# Design review of a minibinder against a terminase small subunit

A tryptophan sits midway along the largely helical binding site on the target, the terminase small subunit from unclassified Dolichocephalovirinae. Around it, hydrophobic patches mix with charged side chains.

Target sequence: MGLTYREFVARICADGEAEVSRAYTDPYKRAGALRGFSEARETVDADDLKGLLASARQDTRDAKRRAQDGGDEERLVALYWFARLRERQLEWVANVVSASRYNQRLPVIVPPTQSAWAKAAEILGKAP

The binder is an 82-residue minibinder with four helices.

Starting sequence: HPYDFDEALKNNPEYRKFSRMMKALVYVFMRLFFKLNGGTDEEAEAAFKNVFKNDDDPEPLTDEEIAEALAAVAASGDFLLA

Computed backbone of the complex, before any changes:
């Protein structure tokens, strides 16, 4: 039994969310990236996600225009970073979903163990 | 205009760190996803290259980045081995 669309997206997002805290200390950048993953989790299928990404791209363009019109004022540039990183995470999720041919389903999820990690390394051909 | 949005993005170390790790996670995910669903390594590589054909960072993923991403997937509990 494979994963549903929502389960697949949730797995992708969980990995991404774990890395956001390690990568970003700036609150606007962190909030934007987390917002992107949060919104991706709420989509119902790949078409819904594609529409959301298109809207996020427009929001980024609008935020850039507002910052430029405001003479690159610090708060407007920060709002641009929020929009840009939100868009980036949505793009990442959408690309993975598209490339994975979302009709296929992953095997049933089991909690990871040391043996599950060893199997993943074996599949990828990485030496321990 | 004094603020260069393109250079700000490229020069941001937080963005680059995140972007490299996400690229490595996608690579690991796609290799394992294709393997578990009967896909070939060649199909996974083609899909990965297509996803990142417009990537701003052309540097290939290092073995260390791939190993770190694999460890992260294993630790997160998100990965399935059926």

That tryptophan, target W92, initially touches binder M22, V26 and F52. All structures and binding outcomes here are computed predictions, and none comes from an experiment. Each step mutates the parent, meaning the best design so far, and is judged against it. Mutations always refer to the binder.

Step 1. L9F+S19T makes the design more likely to bind, by the model, and becomes the parent. In helix 1, F9 keeps the leucine's contacts with target W81 and R84 and also reaches R88. In helix 2, S19 only grazes target R88, whereas T19 rests against target W92, as binder Y15 and F18 now do too. Fuller packing around the two tryptophans may explain the gain, though neither mutation can be credited alone.

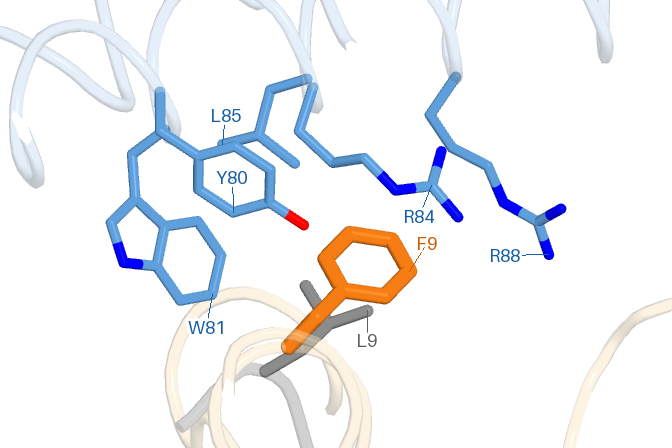
L9F is shown with the old side chain in gray, the new one in orange, and target Y80, W81, R84, L85 and R88 in blue. The close-ups each come from a single predicted structure, whose polar contacts are dashed; a bond that most other predictions lack is treated as absent in the text.

Step 2. With A8W, predicted binding is less likely, and the parent stays. The helix 1 alanine lies just within reach of target W81, while the tryptophan covers both V77 and W81. However, binder Y3 loses its hydrogen bonds to target D72 and W81, which suggests that the large ring disturbs a useful neighbor.

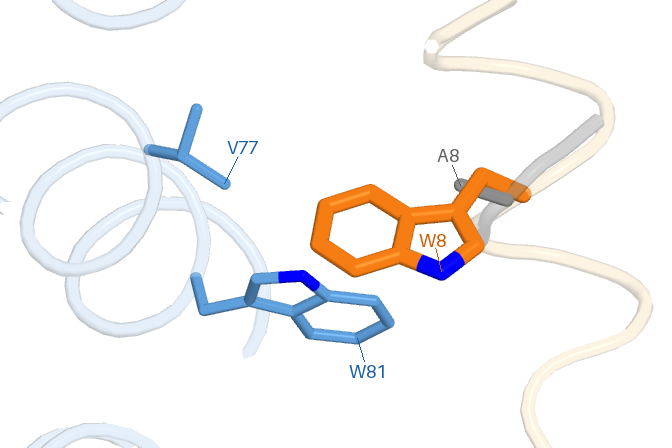
A8W is shown beside target V77 and W81.

Step 3. F33M leaves the modelled chance of binding about the same and is not kept. This helix 2 position trades contact with target S100 and L106 for P107. Elsewhere, a salt bridge forms between binder D55 and target R88 as one between binder D63 and target K126 breaks, so the changes may roughly cancel.

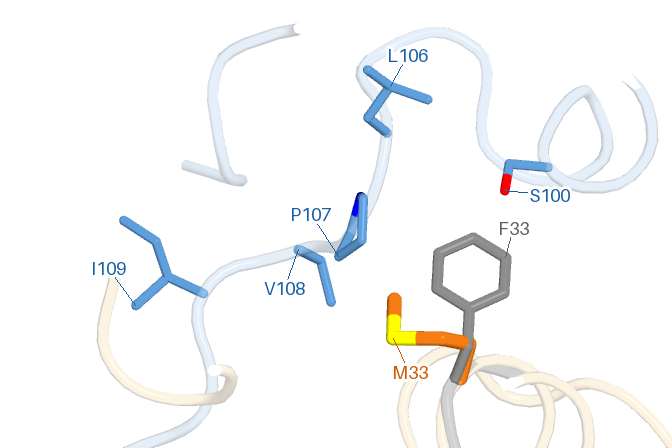
F33M appears with target S100, L106, P107, V108 and I109.

Step 4. The model rates R31Y+D78L less likely to bind, so both are dropped. In helix 2, Y31 leaves target L124 for P111 and P112, while loop residue L78 meets target R11, where the parent's aspartate has no steady partner. The binder shifts, and its L32 and K35 lose packing on target A120, I123 and L124. Releasing that hydrophobic patch is a plausible cost.

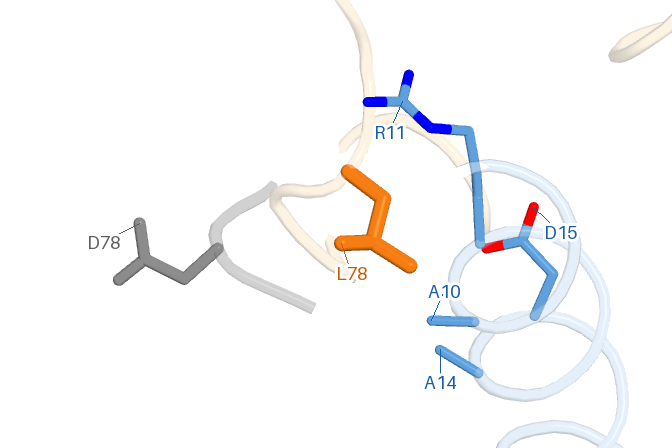
D78L is shown near target R11 and D15, with the old binder laid onto the new pose.

Step 5. N54W raises the predicted likelihood of binding and is carried forward. The loop asparagine hydrogen-bonds to target E91, whereas the tryptophan lies against both R88 and E91. Long charged side chains offer nonpolar stems to a broad ring, and this packing appears to outweigh the lost bond and some lost contact with target W92.

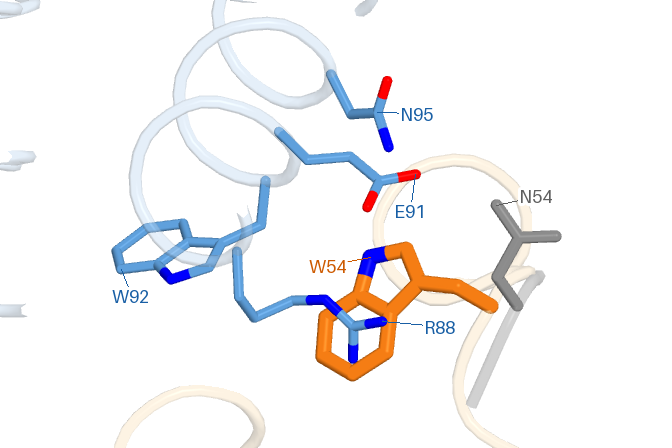
N54W is drawn with target R88, E91, W92 and N95.

Step 6. F29R+K35R is more likely to bind, by the model, and takes over as parent. Both positions lie in helix 2. R29 exchanges the phenylalanine's packing on target F8 for a salt bridge with target D15. R35 touches target I123 as the lysine does, and binder R31 gains a hydrogen bond to that residue's backbone. The new charge pair is an attractive explanation, but it is not tested alone.

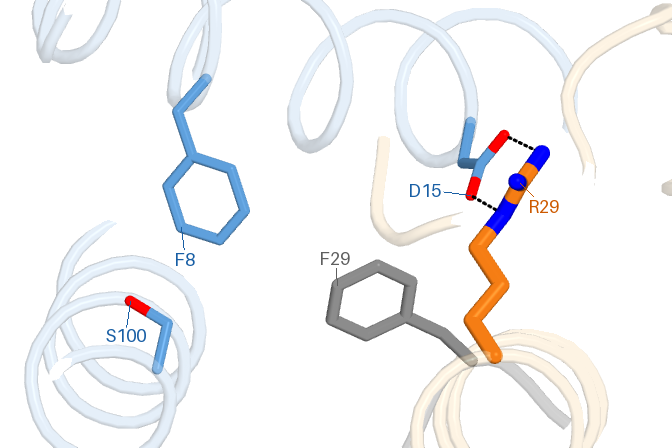
F29R is shown with target F8, D15 and S100.

Step 7. Y15M lowers the modelled likelihood of binding and is set aside. In helix 2, the tyrosine leans on target L85 and hydrogen-bonds to R88. Methionine spreads across target Y24, W81, L85 and R88 but does not make that bond. Wider nonpolar contact seems a poor substitute for the polar interaction.

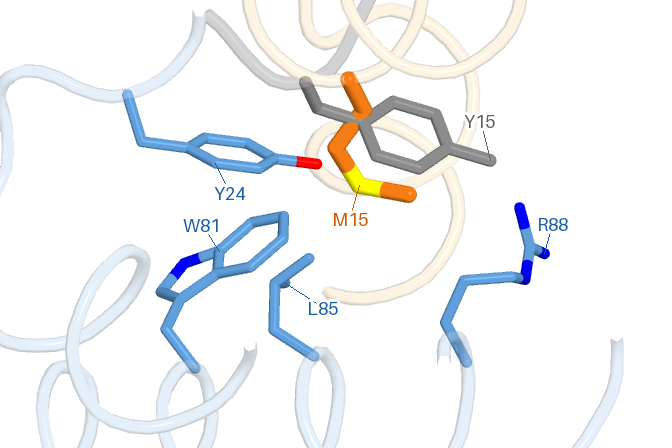
Y15M appears among target Y24, W81, L85 and R88.

Step 8. For Y15A+R35M, the prediction is that binding becomes less likely, and the parent stands. A15 gives up target L85 and R88 and only brushes Y24. M35 keeps target I123 and adds A120, but binder R31 and L32 lose their hold on I123. Removing the tyrosine fits the previous result, although either mutation could contribute.

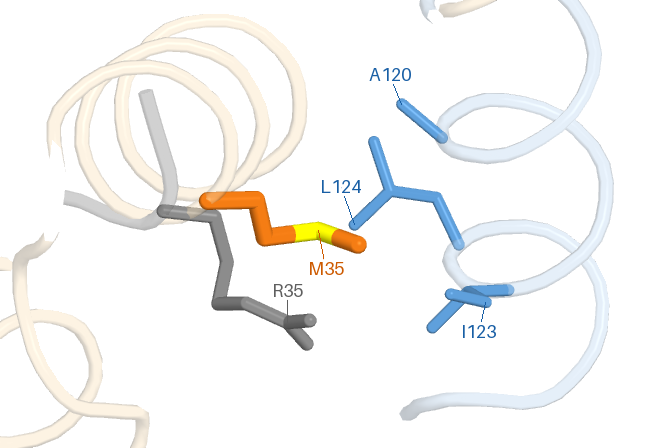
R35M is shown against target A120, I123 and L124.

Step 9. Y15F is far less likely to bind, by the model, and is not retained. The ring packs against target L85 and R88, but without the hydroxyl the hydrogen bond to R88 is gone. Every replacement tried here loses that bond, which points to its importance. The contacts do not explain why phenylalanine costs the most.

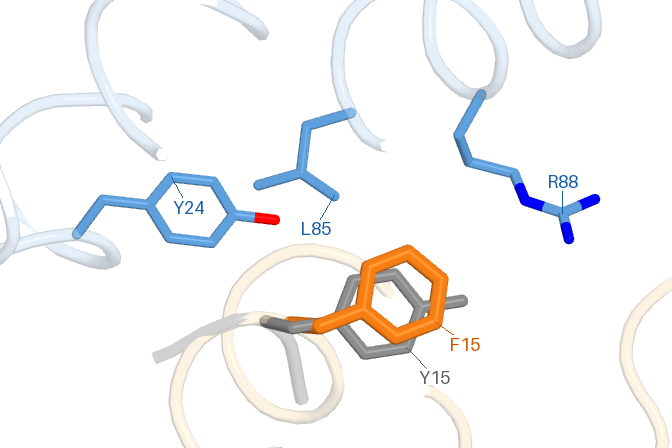
Y15F is drawn beside target Y24, L85 and R88.

Step 10. V51K+A67L comes out less likely to bind in the prediction, leaving the parent in place. In helix 3, V51 fits against target N95 and V96 and makes a backbone hydrogen bond to N95, while lysine touches A99 instead. In helix 4, L67 reaches target K126, which the alanine does not. Binder Y15 also loses its bond to target R88, so the cost may be partly local and partly indirect.

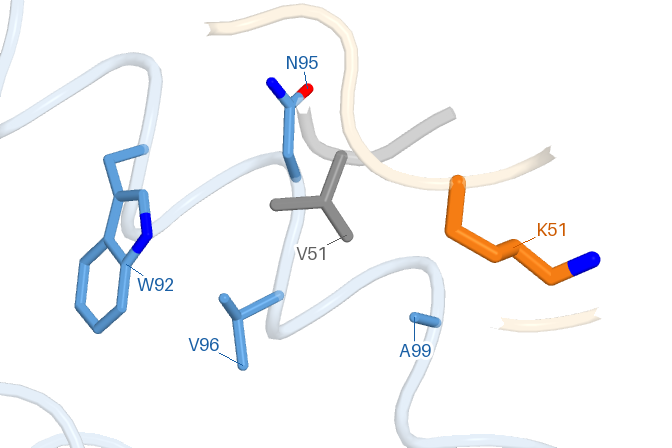
V51K appears with target W92, N95, V96 and A99.

Step 11. N12E+F34M makes predicted binding far less likely, and neither mutation is kept. Loop residue E12 retains the asparagine's contact with target W81 and adds a salt bridge to target K29. In helix 2, M34 reaches target N103, where F34 has no stable contact. Binder V26 and I66 lose target V96 and K126, respectively, but these changes hardly account for so large a drop.

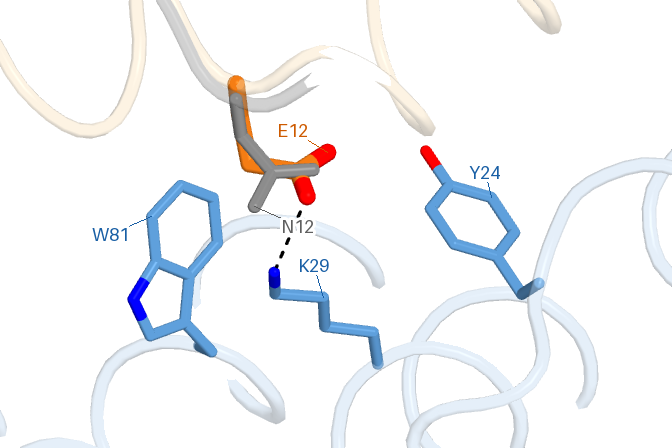
N12E is shown with target Y24, K29 and W81.

Step 12. By the model, M21R is more likely to bind, and it becomes the parent. This helix 2 arginine preserves the methionine's packing on target E19 and adds a salt bridge to it, apparently enough to offset the like charge of nearby target R22. The binder also shifts, bringing its M30 and F33 onto target F8, so the benefit may extend beyond the charge pair.

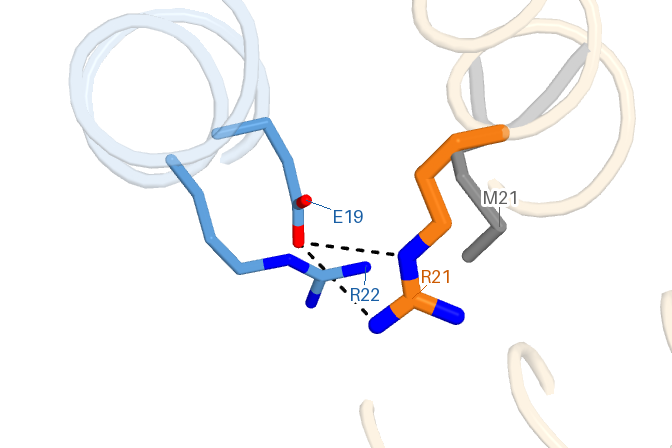
M21R is drawn next to target E19 and R22.

Step 13. G38E+F52M reduces the computed likelihood of binding and is discarded. Loop position 38 makes no lasting target contact as either residue. In helix 3, M52 still touches target W92, but the pairing of aromatic rings is gone. The pose moves, and binder M30 and F33 come off target F8. Either loss could matter, and the two mutations' effects cannot be separated.

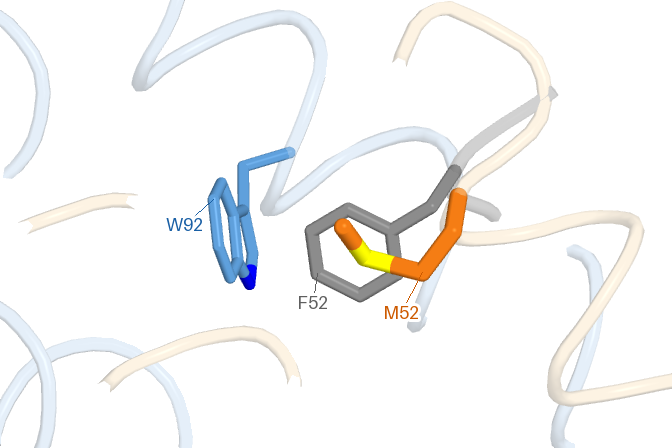
F52M is shown against target W92.

Step 14. With L81F, the design is about as likely to bind as the parent, by the model, and the parent is kept. Near the binder's C terminus, the loop leucine skims target L3, E7 and R11, while phenylalanine settles on P112, A116 and A120. This extra packing by the tail brings no evident benefit.

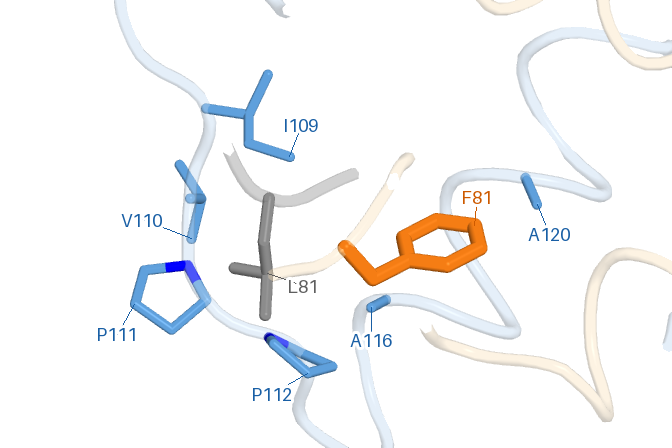
L81F appears near target P112, A116 and A120, with the old binder laid onto the new pose.

Step 15. F5L+W54N makes no clear difference to predicted binding and is not adopted. In helix 1, L5 loses target A67 and Q68 but gains a backbone hydrogen bond to Y80, while binder D6 bonds to target Y80 and R84. N54 trades the tryptophan's packing for a hydrogen bond to target E91. Since step 5 favors W54, the gains around binder D6 may be compensating for its removal.

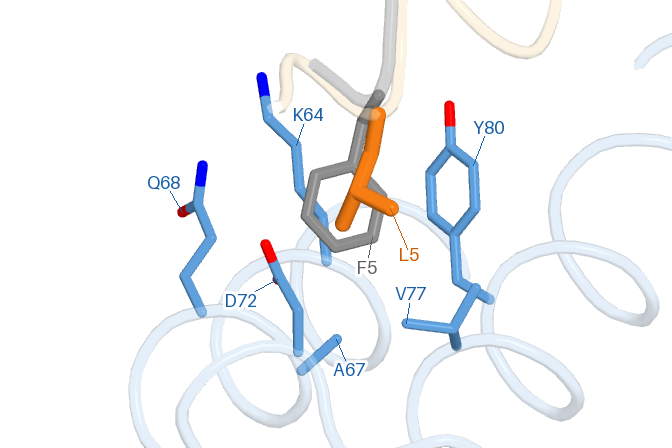
F5L is shown with target K64, A67, Q68, V77 and Y80.

Step 16. F5L+F52A is predicted to be less likely to bind, so the parent remains. L5 again gives up target A67 and Q68, and binder D6 makes the same new bonds. A52 no longer reaches target W92, and binder M22 and M30 lose some packing too. Because F5L is tolerated in step 15, the missing ring at position 52 is the likelier cause.

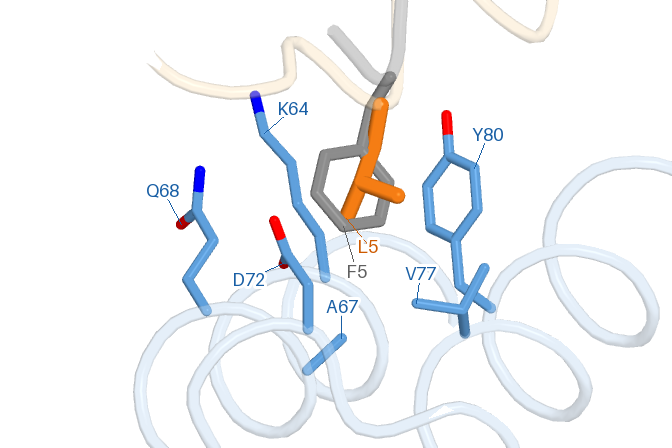
F5L is drawn among target K64, A67, Q68, D72, V77 and Y80.

The best design overall comes from step 12 and carries L9F+S19T+M21R+F29R+K35R+N54W. By the model, it is far more likely to bind than the starting design, and its interface is predicted with confidence.

Final sequence: HPYDFDEAFKNNPEYRKFTRRMKALVYVRMRLFFRLNGGTDEEAEAAFKNVFKWDDDPEPLTDEEIAEALAAVAASGDFLLA

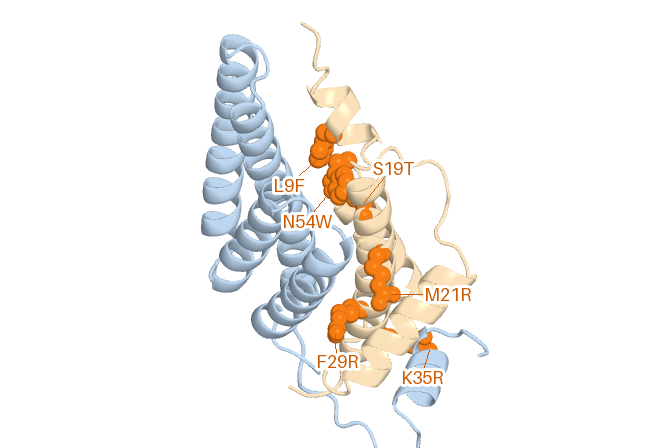
The final complex is shown with the target in pale blue, the binder in pale orange, and side chains that differ from the start as orange spheres.

For this target, the predictions favor aromatic and other nonpolar side chains around its tryptophans W81 and W92. Binder F9 covers the first, while V51, F52 and W54 gather around the second. Along helix 2, they favor specific polar partners: tyrosine at position 15 to hydrogen-bond with target R88, arginine at 21 for target E19 and, less certainly, arginine at 29 for target D15. Binder L32 and L70 supply hydrophobic cover for the patch around target A120 and L124.

The predictions argue most clearly against replacing binder Y15, even with phenylalanine, and also against tryptophan at position 8. On the weaker evidence of paired mutations, they disfavor losing the ring at 52, placing lysine at 51, combining N12E with F34M, and pulling helix 2 away from target I123 and L124. They often leave added contact unrewarded when it displaces an existing hydrogen bond or established packing.